Client: The target is an ASCH domain-containing protein from unclassified Candidatus Saccharibacteria: MEEIGVESSLVEAIISGEKTVEVRLGKPRFLKIQPGDNIYIREDRYDDSVITYSLHEAAKIHIEQILYFETFDELFSAVNHESIVPKAKSEDEALQICRKFYSKKDEKEYGVVALFFSLV

My starting minibinder is: MKREELKKELKEVKKAIRKVVEKILKLKSSVELQTLHYTLFVLYFMARRSGDSEDLNKYIEKIAKEGGGDLAKLVKYALQYRELKRQLQ

Predicted structure:
């Protein structure tokens, strides 16, 4: 069973039901995920970009659907940002948060993927 | 005014995209449906890099005939969205 790492505040949003979509670059690891897959969420906390705490199996998600987009801008036009980053006040803020983790160079190279999920 | 009309059209295209995504999410998810969408994505990437969209257009027409109409709409709306964004630059 695959595992993906998610920042603590977003894990809280998954558990509360506010976050129902995860977004990633379309790298091979994420392109292998299919509807029907179950994935463990590892809760990660960071200090200066280094993981200082991890809780494995903090949540378990079931992949319901997967959509592919060229850019995060297209993704956020198609999917309500509140389902992805509930604390973001706008699509623009959600995009800025993504830019902290994903460069425009990588976005252009890999495209982006939206993983629609339910909590198990 | 052209800029204001483009913004209005962009807003309408975003509404259309969100509606078709909601329809797609209500469909029974399957490896087959995901494969169709991934194939569209790959063909789009290839068309953008080569400048030749023949294979993409043929595939869009094929899946529209075969019950993949909502996925075909999503791609068509996404192309409209990109063009409108380009014109607003």

Consultant: All structures and effects on binding here are a model's predictions, plausible guesses rather than measurements.

Client: Binder K14 lies against target S77 and forms a salt bridge with target E91. Is K14H worth pursuing?

Consultant: No, predicted binding is far worse. The mutant has no reliable placement, perhaps because histidine, shorter and mostly neutral, cannot pair with E91.

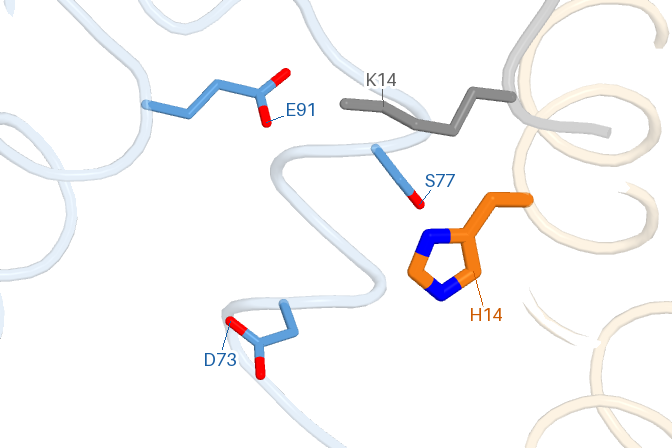
K14H near target D73, S77 and E91, with the old side chain gray, the new one orange and target residues blue. Each close-up shows one of several predicted models, with close polar atoms joined by dashes; a bond that most other predictions lack is treated as absent in the text.

Client: Binder L25 contacts target Q65 and F116, and binder F41 contacts target Y68 and F69. Does L25Y with F41G weaken or strengthen the grip?

Consultant: It greatly weakens the predicted grip, leaving the docking uncertain. Tyrosine may crowd its site and glycine may leave a cavity; either could be responsible.

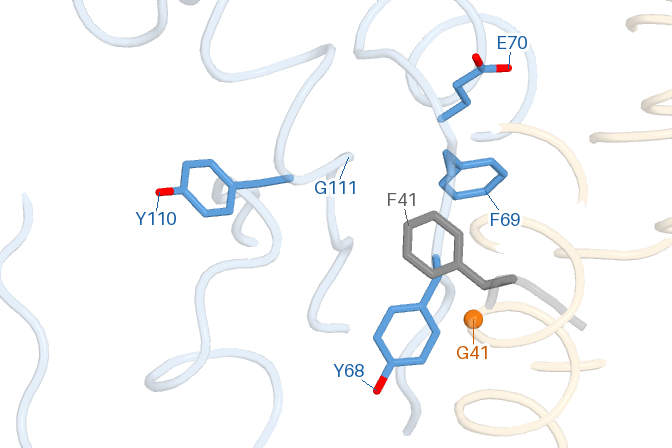
F41G overlaid on the baseline pose, near target Y68, F69 and G111.

Client: Binder L27 has no stable target contact, and binder L33 grazes target Q65. What is your estimate for L27N with L33V?

Consultant: Much weaker binding, by this estimate, with no dependable pose. Such marginal contacts don't explain the loss.

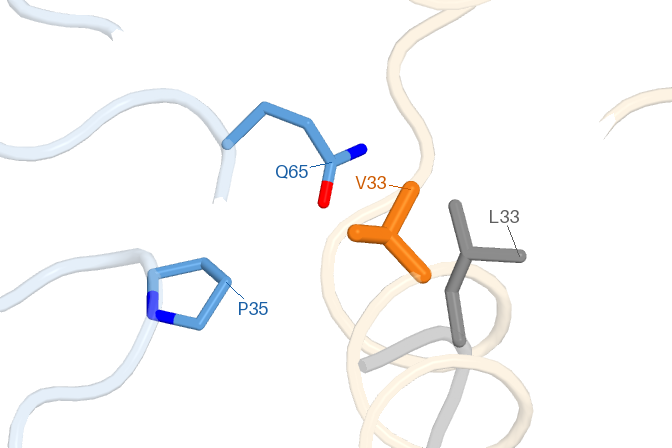
L33V near target P35 and Q65.

Client: Binder K14 meets target S77 and E91, while binder I17 rests on target A78. Is K14R with I17L worth pursuing?

Consultant: Yes, it is predicted to bind far better and becomes the baseline. Both positions keep their partners, and R14 adds a hydrogen bond to target S77. Arginine's broad tip may serve S77 and E91 together, though leucine's fit could matter too.

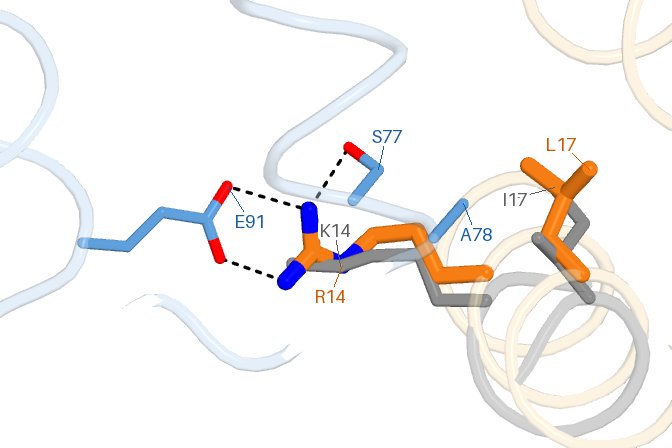
K14R and I17L beside target S77, A78 and E91.

Client: Binder R18 hydrogen-bonds to the target backbone at F76 and S77, touches A78 and pairs with E91. Does R18M loosen or tighten the grip?

Consultant: It loosens it greatly in the model, and no convincing complex emerges. Methionine is long but lacks the charged, hydrogen-bonding tip this site seems to need.

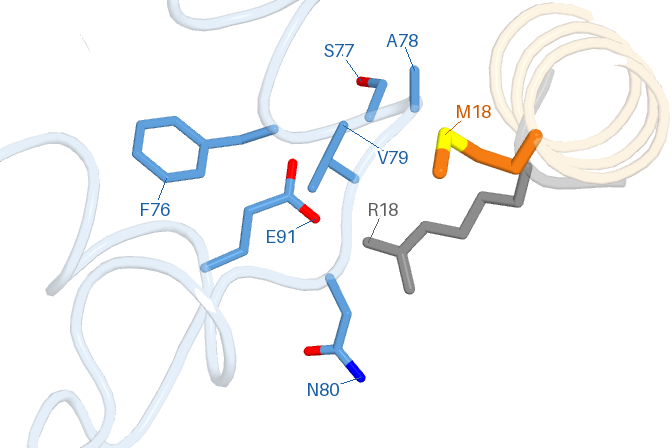
R18M overlaid on the baseline pose, near target F76, S77, A78 and E91.

Client: Binder R48 forms a salt bridge with target E70 and hydrogen-bonds to the backbone of target K108. Does R48E strengthen, weaken or preserve binding?

Consultant: It weakens it, by this estimate. The glutamate sits close to target E70, probably turning attraction into repulsion.

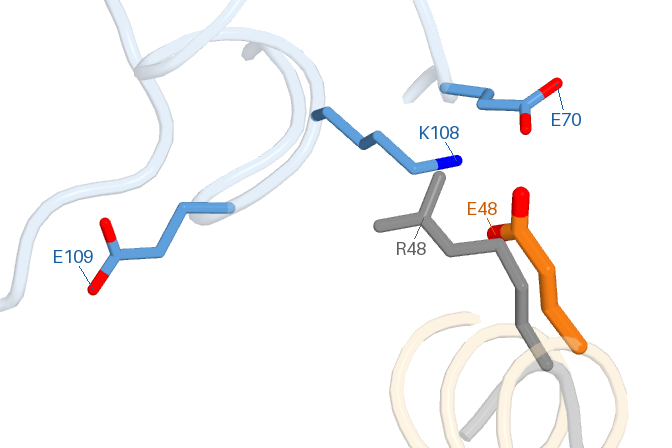
R48E near target E70, K108 and E109.

Client: Binder L25, in the first helix, rests against target Q65 and F116. Is L25G worth pursuing?

Consultant: No, expected binding is far worse. Glycine makes no lasting target contact, so it likely leaves F116 less covered, and it may also loosen the helix.

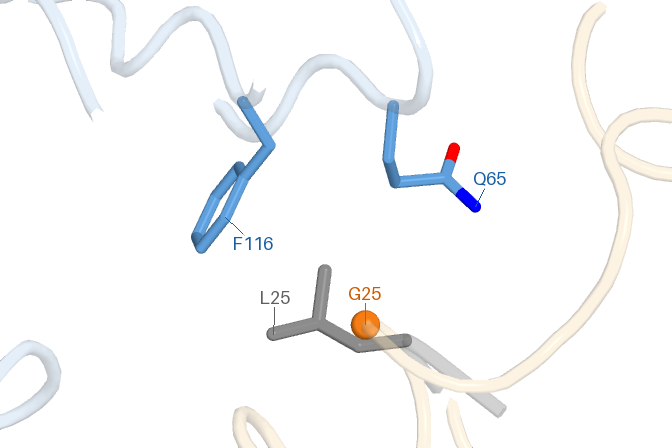
L25G beside target Q65 and F116.

Client: Binder F41 now contacts target Y68 and G111, and binder A78 skims target E74. What does F41L with A78T do to the grip?

Consultant: The modelled grip weakens. L41 contacts target L31 and Y68, and T78 presses against target E74, while binder Y44 loses its hydrogen bond to target E70. Either change might disturb the fit around that acidic patch.

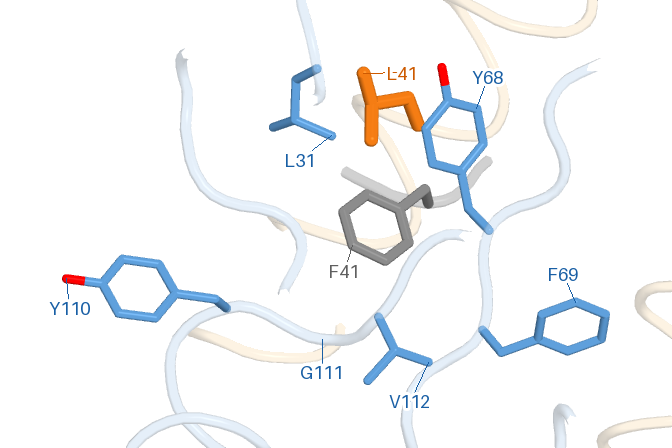
F41L among target L31, Y68, F69 and G111.

Client: Binder Q34 touches target P35 and I66 and hydrogen-bonds to target Y68, which binder F41 also contacts. What is your estimate for Q34V with F41Q?

Consultant: Binding is roughly preserved, by this estimate, so the baseline stays. V34 loses regular contact, but Q41 hydrogen-bonds to target Y68 and the backbone of target L31, and binder H37 picks up the former partners of binder Q34. These gains may offset the losses, which include bonds to target E70.

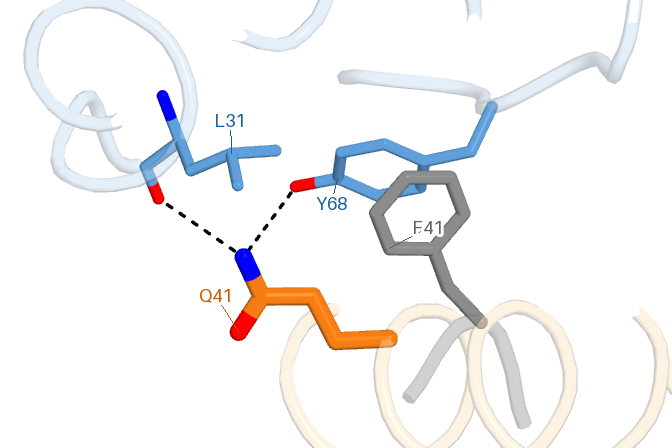
F41Q near target L31 and Y68, with the old binder overlaid on the new pose.

Client: Binder I24 lies against target Q65. Is I24D worth pursuing?

Consultant: No, predicted binding is far worse, and the binder's position becomes uncertain. Aspartate is costly to shield from water and a poor helix former, either of which could explain it.

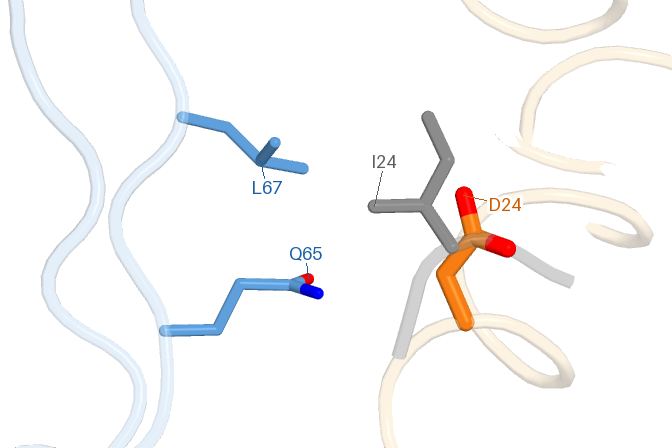
I24D near target Q65 and L67.

Client: Binder R18 engages target F76, S77, A78 and E91. Does R18K weaken or strengthen the grip?

Consultant: It strengthens the predicted grip and joins the baseline. K18 lies against target S77 and A78 without the salt bridge, so the contacts don't explain the gain. Given the methionine result, a positive tip may matter more than arginine's particular bonds.

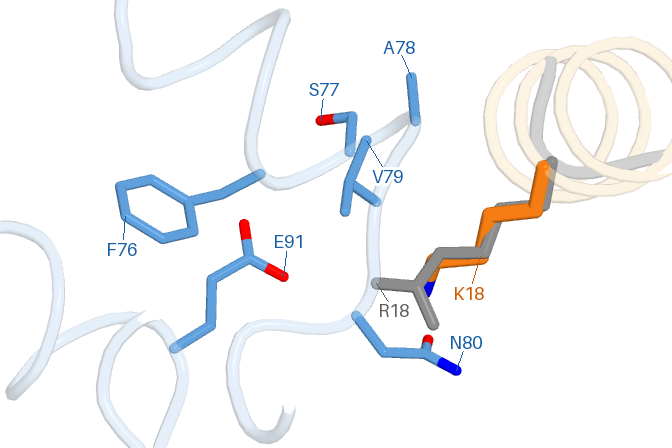
R18K near target S77, A78 and E91.

Client: Binder H37 contacts target L67 and Y68, bonding to the latter's backbone, and binder R48 holds target E70 and K108. How would you estimate H37E with R48Y?

Consultant: Computed binding is much weaker, with no trustworthy pose. Glutamate brings charge to a hydrophobic patch, while tyrosine cannot form a salt bridge. Either could be to blame.

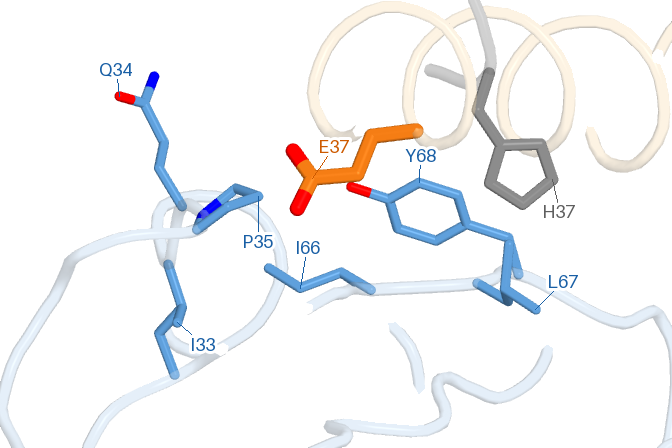
H37E overlaid on the baseline pose, near target P35, L67 and Y68.

Client: Binder S29, in a loop, touches target P35 and bonds to the backbone of target E64, while binder R48 pairs with target E70. Is S29K with R48E worth pursuing?

Consultant: No, it is expected to bind far worse. K29 leans on target E64 without the hydrogen bond, and E48 again faces a like charge. R48E alone hurts an earlier baseline, and the lost loop bond may add to that.

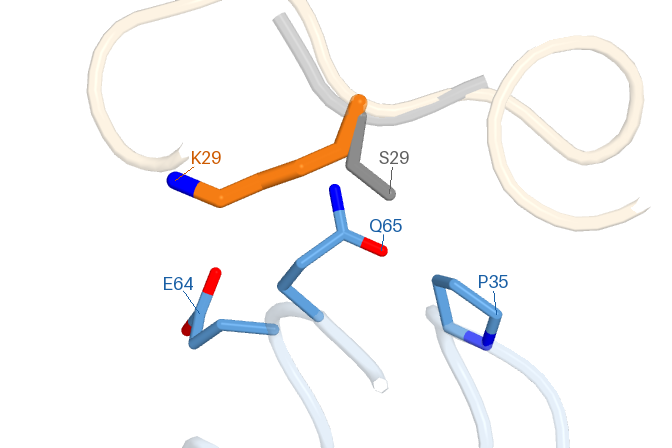
S29K beside target P35, E64 and Q65.

Client: Does R48Q, replacing the binder's partner for target E70 and K108, loosen or tighten the grip?

Consultant: It loosens it, in the prediction. Q48 hydrogen-bonds to E70 but loses the salt bridge and the K108 contact. Avoiding repulsion seems insufficient: this position apparently wants positive charge and reach.

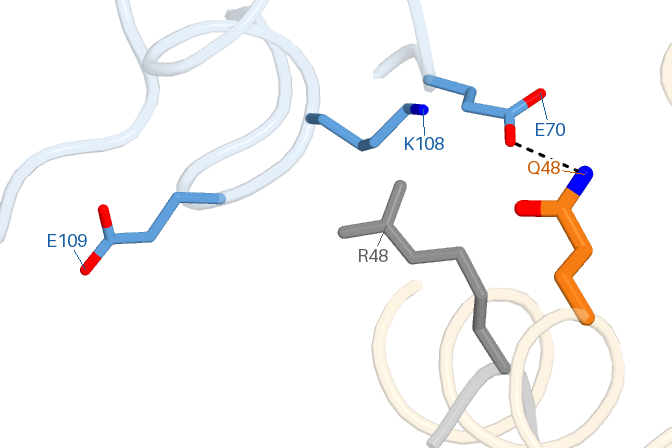
R48Q near target E70, K108 and E109.

Client: Binder S30 has no consistent target contact, and binder Q34 meets target P35, I66 and Y68. Does S30D with Q34A strengthen, weaken or preserve binding?

Consultant: It strengthens it greatly, by this estimate, making this mutant the baseline. D30 just brushes target P35 and Q65, and A34 keeps P35 but gives up the hydrogen bond to Y68. Alanine favors helices and aspartate can stabilize a helix's start, so the second helix may be steadier, though neither change is isolated.

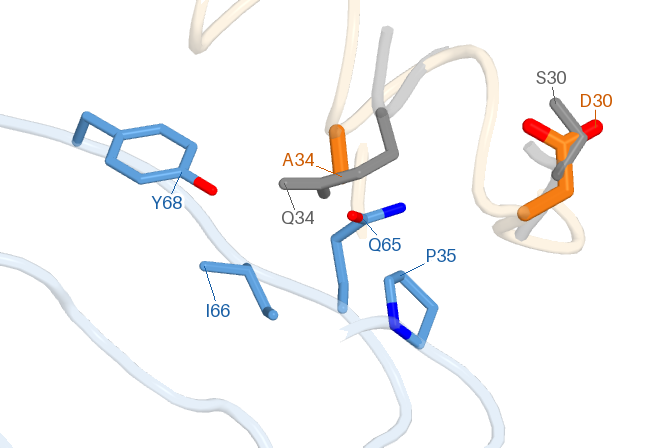
Q34A and S30D near target P35, Q65, I66 and Y68.

Client: Binder R14 bonds with target S77 and E91, and binder Y38 rests on target L31 and Y68. Is R14Q with Y38F worth pursuing?

Consultant: No, modelled binding is far worse, and the binder shifts. Q14 keeps target S77 but loses the salt bridge, while F38 has no stable partner. Losing two separate anchors may let the binder slide.

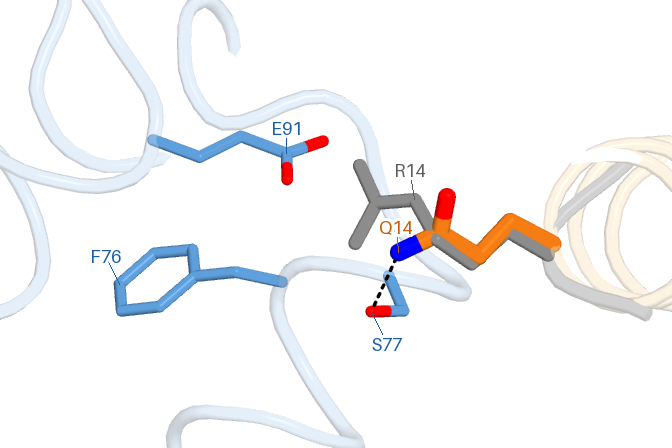
R14Q near target F76, S77 and E91.

Client: Binder S29 bonds to the backbone of target E64, and binder A78 grazes target E74. Does S29G with A78T weaken or strengthen the grip?

Consultant: It weakens the predicted grip. G29 bonds to E64 backbone to backbone, and T78 still only grazes E74, so contacts explain little. Glycine may make the loop too flexible, but A78T also appears in another losing pair.

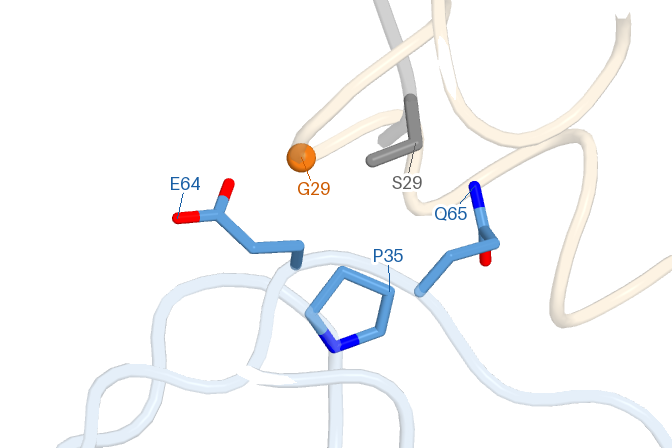
S29G beside target P35, E64 and Q65.

Client: Binder A34 touches target P35, while binder Y81 lies over target E74 and hydrogen-bonds to target S77 and the D73 backbone. What is your estimate for A34R with Y81R?

Consultant: Much weaker binding, by this estimate. R34 contacts target Q34 and P35, and R81 gains a salt bridge with target D73. However, binder S29 and R48 lose their bonds to the target backbone, and binder F45 leaves target Y110. Accommodating the arginines may cost more than the new bridge returns.

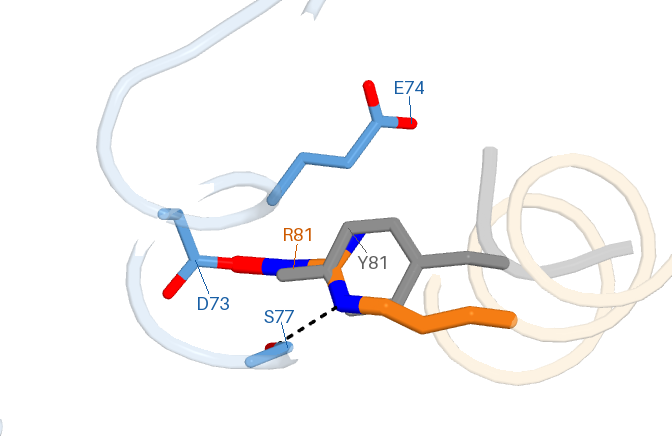
Y81R near target D73, E74 and S77.

Client: Which design is best overall?

Consultant: The one carrying K14R, I17L, R18K, S30D and Q34A, predicted to bind far better than the start: MKREELKKELKEVRKALKKVVEKILKLKSDVELATLHYTLFVLYFMARRSGDSEDLNKYIEKIAKEGGGDLAKLVKYALQYRELKRQLQ

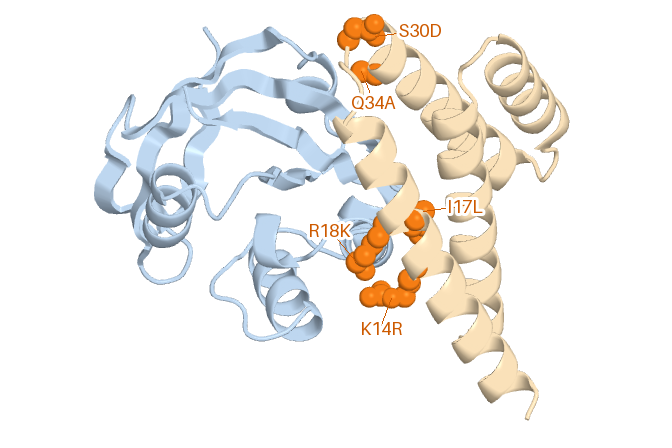
The final complex, with the target pale blue, the binder pale orange and side chains that differ from the start as orange spheres.

Client: What does this target want from a binder?

Consultant: The predictions favor a largely hydrophobic center. Binder V21 and L25 cover target L67 and F116, binder H37, Y38 and F41 gather around target Y68, and binder F45 meets target Y110. Glutamine is tolerated at binder position 41, at least alongside Q34V.

Around that center, they favor long, positive side chains: binder R14 for target E91, binder K18 by the target's S77 backbone, and binder R48 and R82 for the acidic patch around target E70. Binder S29, Y44 and Y81 add hydrogen bonds. Binder L17 does well together with R14, as does a small A34 together with D30.

They disfavor removing the positive charge at binder positions 14, 18 or 48, placing acids at 24 or 48, and stripping the side chain from 25. A new salt bridge also appears a poor trade when existing anchors are lost with it.